The target is a bacterial Na+-translocating membrane potential-generating system MpsC domain-containing protein.

Target sequence: MAASDITRGQLERNLSQKLQAFYFEKIGRRPEKITCQFFDEKLAMVLERIITPSERLLLESQRPEFAYQLRNQLDIEMKPLLQAILEEILGTGVDTILINSDLRKDVSGIIAVLSNIPSIRDPESIPKVKREKVIASNNE

Starting minibinder: SDDQRLIIHMIIAKALIKMIKMLLKEAKKGDEEAKEELKEKNEAQEAPEPIFDFDDAKEEIKKSDDEDLKKELRELMKELKELLEEAYEMAYN

Predicted starting complex, target first:
């Protein structure tokens, strides 16, 4: 199905599901929740409950910096893979990926800057019960 | 074939080896907190979701055609296993 056949909200949910599978395939674990939101040519992703058993144990040790070092290495390996899957799903280039994690809160934040705004179904083309305005949030 | 999951195992193994070596050094000096952490590392490895998944790593080795990566991961797994055994001896004896 072409990207132009779905709403922004549908694309965001579809992306979240694909990213869950992606993390399971590459690390052997998936985050409990991935939230994705587009704004203009940017994509914000929040991953919750990302920590691996190794990282949790290291984080709880006398040397918690080892957990952050491990996460940094994992993120370095994951960046080019994440870029590739995002480009495949979204049909546009990914210029930049920024990743930062708060292991104590068990959250990772990712910002992807895209080459173009992804194609989505125009909400103006959807029949409406009321004629007066377009709902600002397009979550159909 | 895609060796990315094998590489992830290598990264995790290296981090664990580094930490356990440091704890063993401190425990040999009589650091009781280091001995308690070594006990925790051994218990965490025996949990249903271990800190290092040796079975999955072996499966990734079987899938790989990269003999250098396979050799490196096997060596890391051997070293990690020996360190976990040494950690057990330090923590319980």
């Amino acid at each position: 199905m072409a990207a132009s056949d779905i709403t922004r909200g549908q694309l965001e949910r579809n992306l979240s599901q694909k990213l869950q599978a992606f993390y399971f395939e590459k690390i052997g674990r998936r985050p409990e929740k991935i939230t994705c939101q587009f704004f203009d040519e940017k994509l914000a992703m929040v991953l919750e409950r990302i920590i691996t058993p190794s990282e949790r144990l290291l984080l709880e040790s006398q040397r918690p910096e080892f957990a952050y070092q491990l996460r940094n290495q994992l993120d370095i390996e994951m960046k080019p893979l994440l870029q590739a899957i995002l480009e495949e799903i979204l049909g546009t280039g990914v210029d930049t990926i920024l990743i930062n994690s708060d292991l104590r809160k068990d959250v990772s934040g990712i910002i992807a800057v895209l080459s173009n705004i992804p194609s989505i179904r125009d909400p103006e083309s959807i029949p409406k019960v009321k004629r007066e305005k377009v709902i600002a949030s397009n979550n159909e | 074939s895609d060796d990315q999951r094998l590489i992830i195992h290598m990264i995790i193994a290296k981090a664990l080896i580094k930490m356990i070596k440091m704890l063993l050094k401190e425990a040999k000096k009589g650091d009781e907190e280091a001995k308690e952490e070594l006990k925790e590392k051994n218990e965490a490895q025996e949990a249903p979701e271990p800190i290092f998944d040796f079975d999955d790593a072996k499966e990734e080795i079987k899938k790989s055609d990269d003999e250098d990566l396979k050799k490196e991961l096997r060596e890391l797994m051997k070293e990690l296993k020996e360190l976990l055994e040494e950690a057990y001896e330090m923590a319980y004896n």

All structures and changes in binding described here were predicted computationally, and none was measured in the lab.

## Round 1: Q4F + M19T

In the binder's first helix, Q4 lay against target L81, and M19 against target L58, R63 and F66. Replacing both was predicted to be neutral, so the starting design remained the incumbent. F4 added contacts with target K26, E77 and M78, while T19 kept only L58, so a gain may have offset a loss.

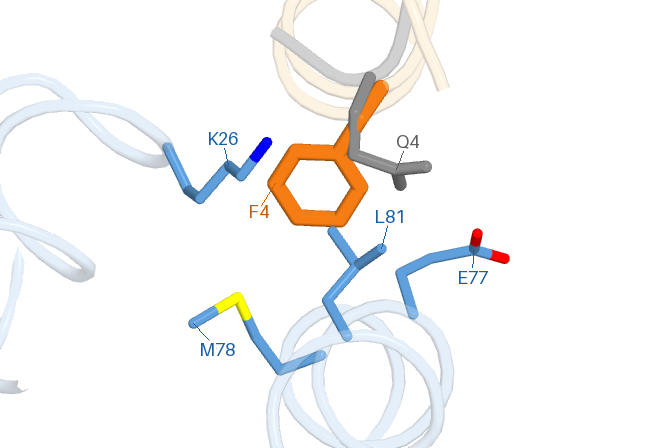
Q4F, with the old side chain in gray, the new one in orange, and target K26, E77, M78 and L81 in blue. In every panel, a dashed line is a polar contact in that particular model; only those that persist from model to model count as bonds in the text.

## Round 2: M19Q + I51Q

M19 was changed along with binder loop residue I51, which touched target P53, S54 and L57 and hydrogen-bonded to S54 through its backbone. Predicted affinity fell. The complex could not be modelled reliably, but two polar amides probably suited these largely nonpolar patches poorly.

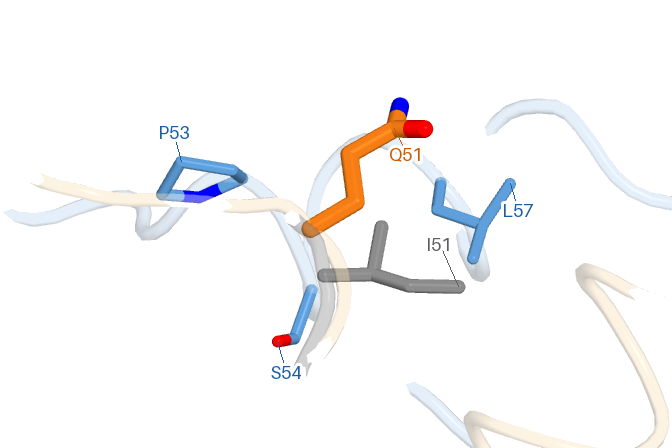
I51Q beside target P53, S54 and L57.

## Round 3: R5Y

R5, early in the first helix, hydrogen-bonded to the backbone of target F24 and E25. The tyrosine variant was expected to be a far weaker binder. Its placement was uncertain, though tyrosine presumably could not reproduce arginine's array of hydrogen-bond donors.

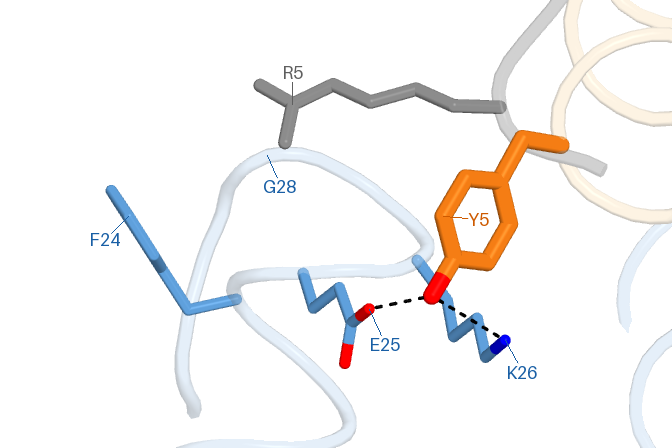
R5Y near target F24, E25, K26 and G28.

## Round 4: Q4R

Arginine replaced the glutamine resting on target L81 and was predicted to be deleterious. No dependable structure emerged to show why.

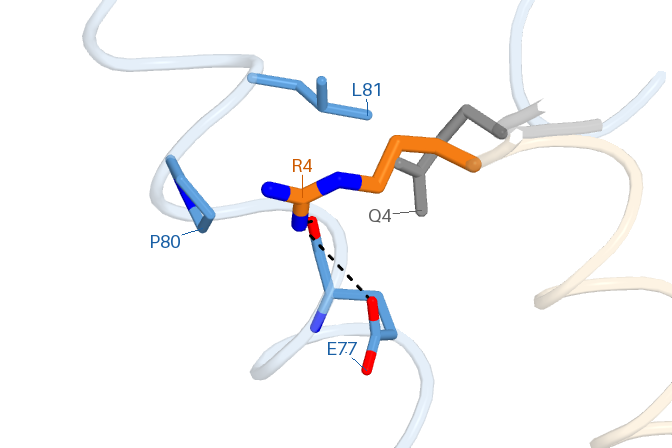
Q4R with target E77, P80 and L81.

## Round 5: K18F

K18, in the first helix, lay along target F66 and hydrogen-bonded to target Q69. With phenylalanine, predicted affinity decreased sharply. The new contacts were unresolved, but the ring could not have supplied that hydrogen bond.

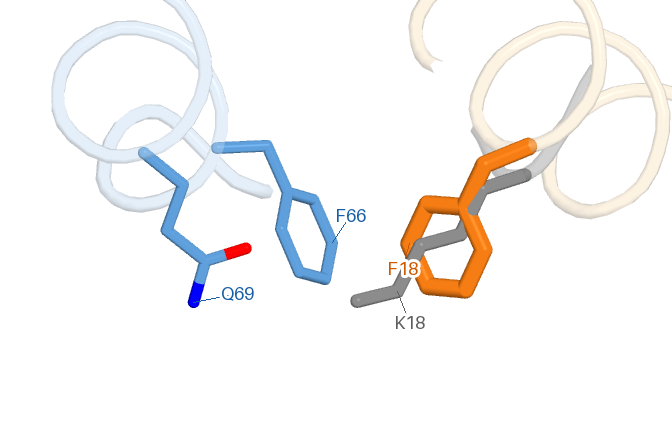
K18F beside target F66 and Q69.

## Round 6: I11H

I11, midway along the first helix, touched target E77. Histidine was predicted to be neutral and was not kept. It hydrogen-bonded to E77 and reached target Q73, perhaps balancing two losses elsewhere: binder A44's contact with target L57 and binder I51's bond to target S54.

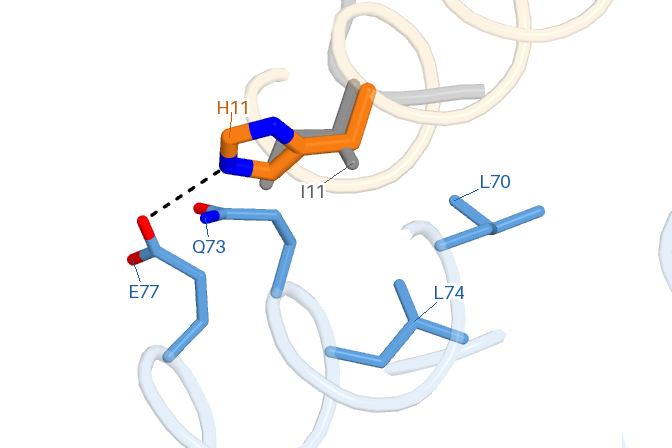
I11H among target L70, Q73, L74 and E77.

## Round 7: K18L

Leucine replaced the lysine spanning target F66 and Q69 and was expected to reduce affinity. The binding geometry was uncertain, but with two nonpolar substitutes faring poorly, lysine's polar tip seemed to matter.

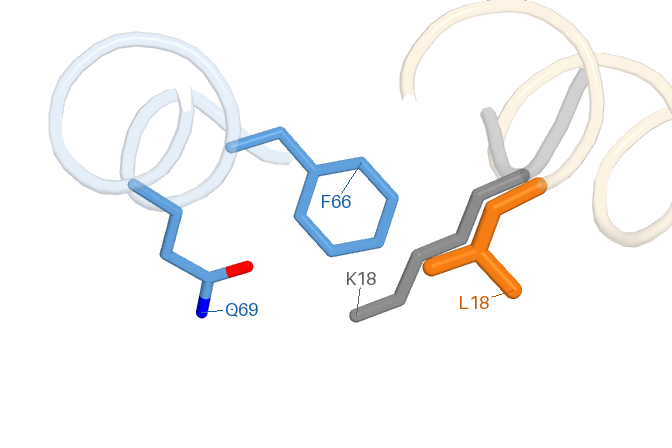
K18L next to target F66 and Q69.

## Round 8: M22Y

M22, late in the first helix, leaned on target R63. Tyrosine was predicted to be beneficial, and this variant became the incumbent. Y22 had the same partner, so the gain may reflect how well an aromatic ring sits against a guanidinium group.

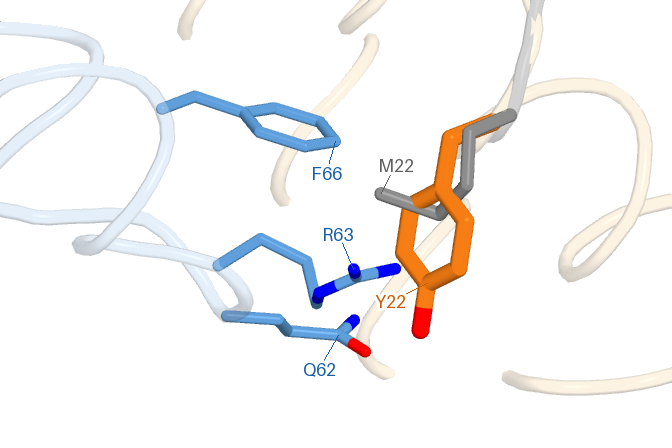
M22Y with target Q62, R63 and F66.

## Round 9: Q4S + E40K

Q4 contacted target L81, while E40, in the binder's second helix, only grazed target L57. Predicted affinity rose sharply, and both edits were carried forward. S4 retained L81 and added a hydrogen bond to target K26, whereas K40 still hardly reached L57. The new bond could have helped, as could reversing a charge in the vicinity of target E60, but neither edit was tested alone.

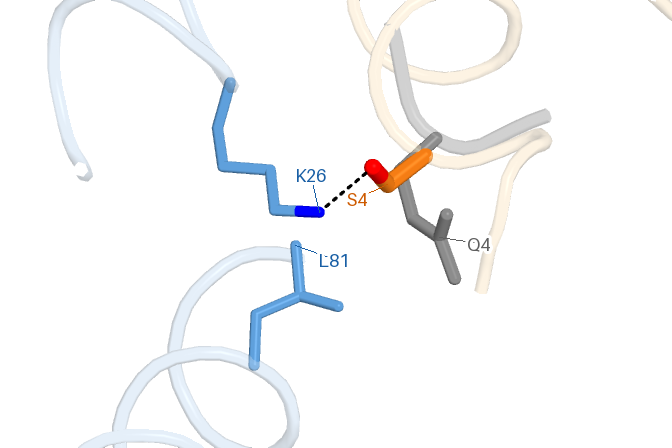
Q4S beside target K26 and L81.

## Round 10: I11V

In the incumbent, I11 touched target Q73, L74 and E77. Valine left predicted affinity essentially unchanged and was not adopted. V11 held Q73 and L74 but lost E77, suggesting that this contact was dispensable.

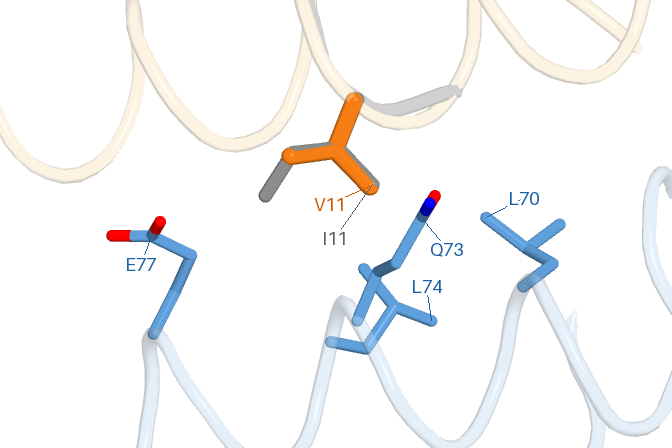
I11V among target L70, Q73, L74 and E77.

## Round 11: M19Y

M19 still sat against target L58, R63 and F66. Tyrosine was expected to enhance affinity and joined the incumbent. Y19 kept L58 and F66 and exchanged R63 for target S61. Its broad ring probably filled this mostly hydrophobic site better.

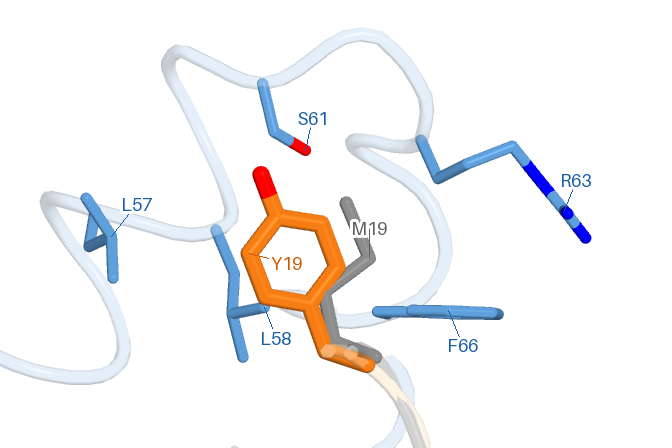
M19Y with target L57, L58, S61, R63 and F66.

## Round 12: R5M

Methionine replaced the arginine bonded to the backbone of target F24 and E25. Predicted affinity decreased. M5 settled against target K26, I27 and G28, but this packing apparently could not make up for the hydrogen bonds.

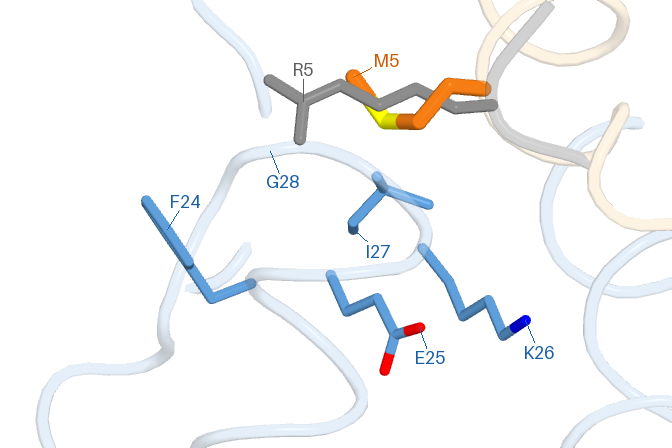
R5M along target F24 to G28.

## Round 13: R5K + E37L

R5 held the target backbone, while E37, in the second helix, touched target S61 and hydrogen-bonded to both the side chain and backbone of target Q62. The double variant was expected to be a much weaker binder. K5 merely rested on target E25 and K26, and L37 on Q62. Losing hydrogen bonds at both sites was the likely cause, even though binder E33 gained one to Q62.

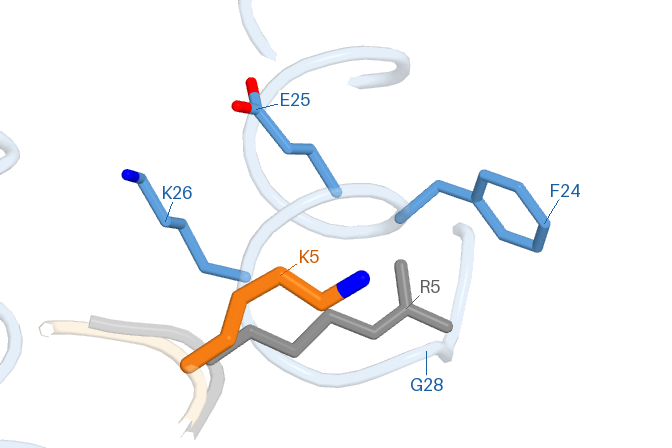
R5K near target F24, E25, K26 and G28.

## Round 14: K41A + A44L

In the second helix, K41 lay against target L57, which A44 now scarcely reached. Predicted affinity increased, and both edits were kept. L44 took over the L57 contact as A41 drew back. Binder Y19 and K40 also closed on L57, and K40 formed a salt bridge with target E60. Together, the edits seemed to allow a snugger fit around the target leucine.

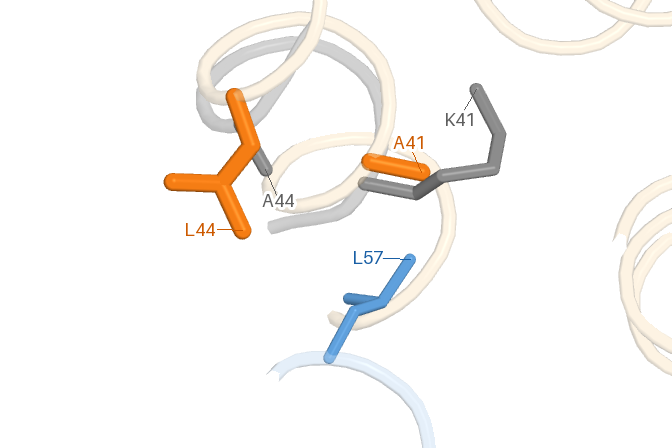
K41A + A44L around target L57.

## Round 15: I8Q + I12S

In the first helix, I8 contacted target L74 and E77, and I12 brushed target S54, L70 and L74. The pair of edits was predicted to be deleterious. Q8 shifted to target I27 and S12 remained marginal, while binder S4 lost its contacts and R5 its bond to target E25. Removing hydrophobic bulk probably unsettled this end of the helix.

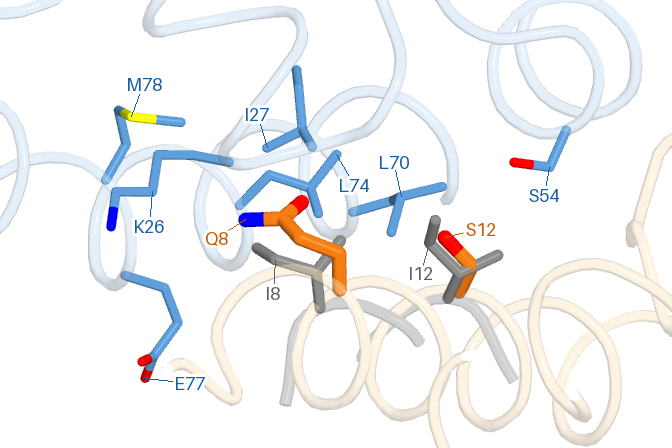
I8Q + I12S with target residues including I27, S54, L70, L74 and E77.

## Round 16: L23R + K40L

L23, in the first helix, had no consistent target partner, whereas K40 touched target L57 and paired with target E60. The combination was predicted to be neutral, and the incumbent stood. L40 kept L57 without the salt bridge, R23 hydrogen-bonded to target Q62, and binder Y22 gained a bond to target R63. These bonds may have offset the lost bridge and R23's repulsion from R63.

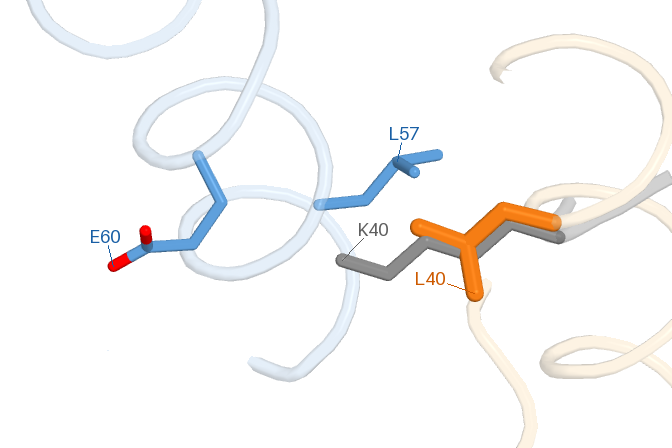
K40L beside target L57 and E60.

## Round 17: Y19P + E49H

Y19 covered target L57, L58, S61 and F66, and binder loop residue E49 formed a salt bridge with target R29. Predicted affinity fell. P19 kept only L58 and F66, H49 lost the bridge, and binder K18 and Y22 let go of target Q69 and R63, respectively. Proline may have distorted the helix, though either edit could have contributed.

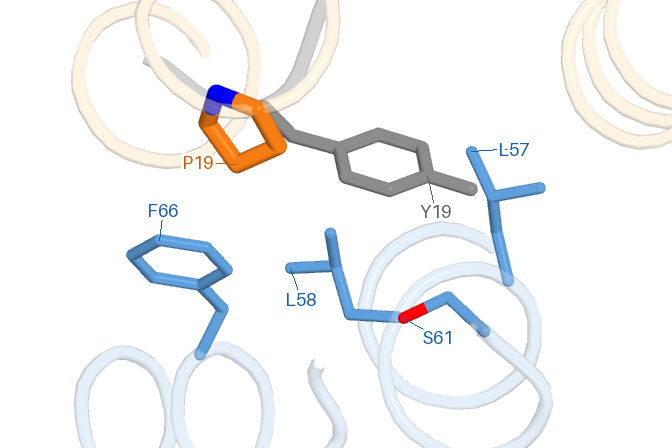
Y19P with target L57, L58, S61 and F66.

## Round 18: D2N + A34Y

D2, near the binder's N terminus, paired with target K26 but sat close to the like-charged target E25. A34, in the second helix, skimmed target Q62. The edits were predicted to be neutral and were not retained. N2 lost attraction and repulsion alike, and Y34 met Q62 while binder E37 lost much of its hold there, so both trades may have evened out.

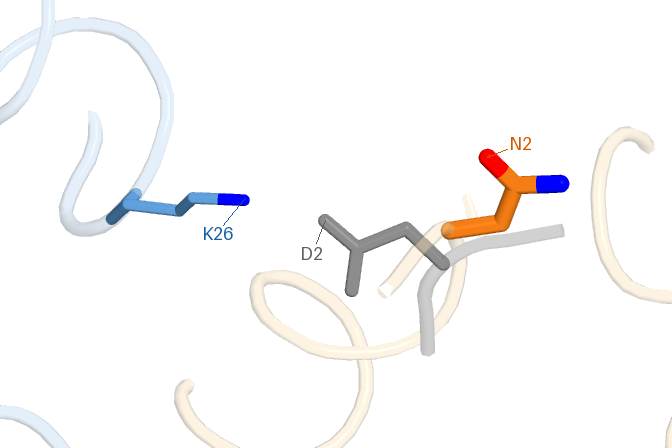
D2N near target K26.

## The resulting design and what this target favors

The best design carried Q4S + M19Y + M22Y + E40K + K41A + A44L and was expected to be a far stronger binder than the start.

Final sequence: SDDSRLIIHMIIAKALIKYIKYLLKEAKKGDEEAKEELKKANELQEAPEPIFDFDDAKEEIKKSDDEDLKKELRELMKELKELLEEAYEMAYN

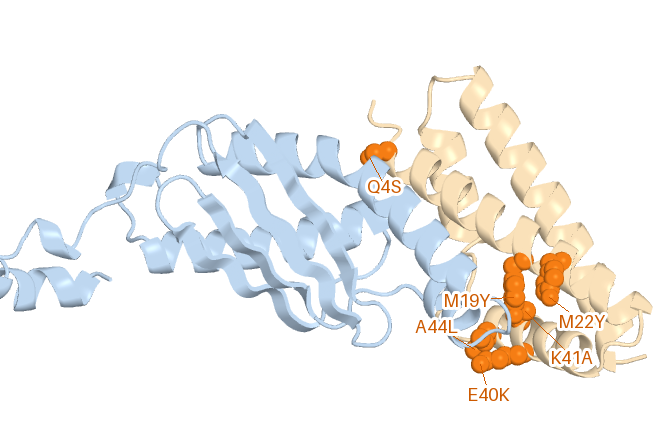
The final complex, with the target pale blue, the binder pale orange and side chains that differ from the start as orange spheres.

The predictions favored a binder that covers target L57, L58, R63 and F66, using tyrosines at 19 and 22 and leucine at 44 paired with alanine at 41. Isoleucines at 8, 12 and 51 appeared worth keeping, although each was changed only in a pair, while position 11 tolerated histidine or valine.

Around this packing, they favored specific polar partners: above all arginine at 5 for the backbone of target F24 and E25, lysine at 18 for target Q69, and possibly glutamate at 37 for target Q62. Serine at 4 with lysine at 40 gave the largest predicted gain. The predictions argued against trading the hydrogen bonds at 5 or 18 for nonpolar bulk, against arginine at 4 and, on evidence from paired edits, against stripping hydrophobic residues from the binding face or putting proline at 19.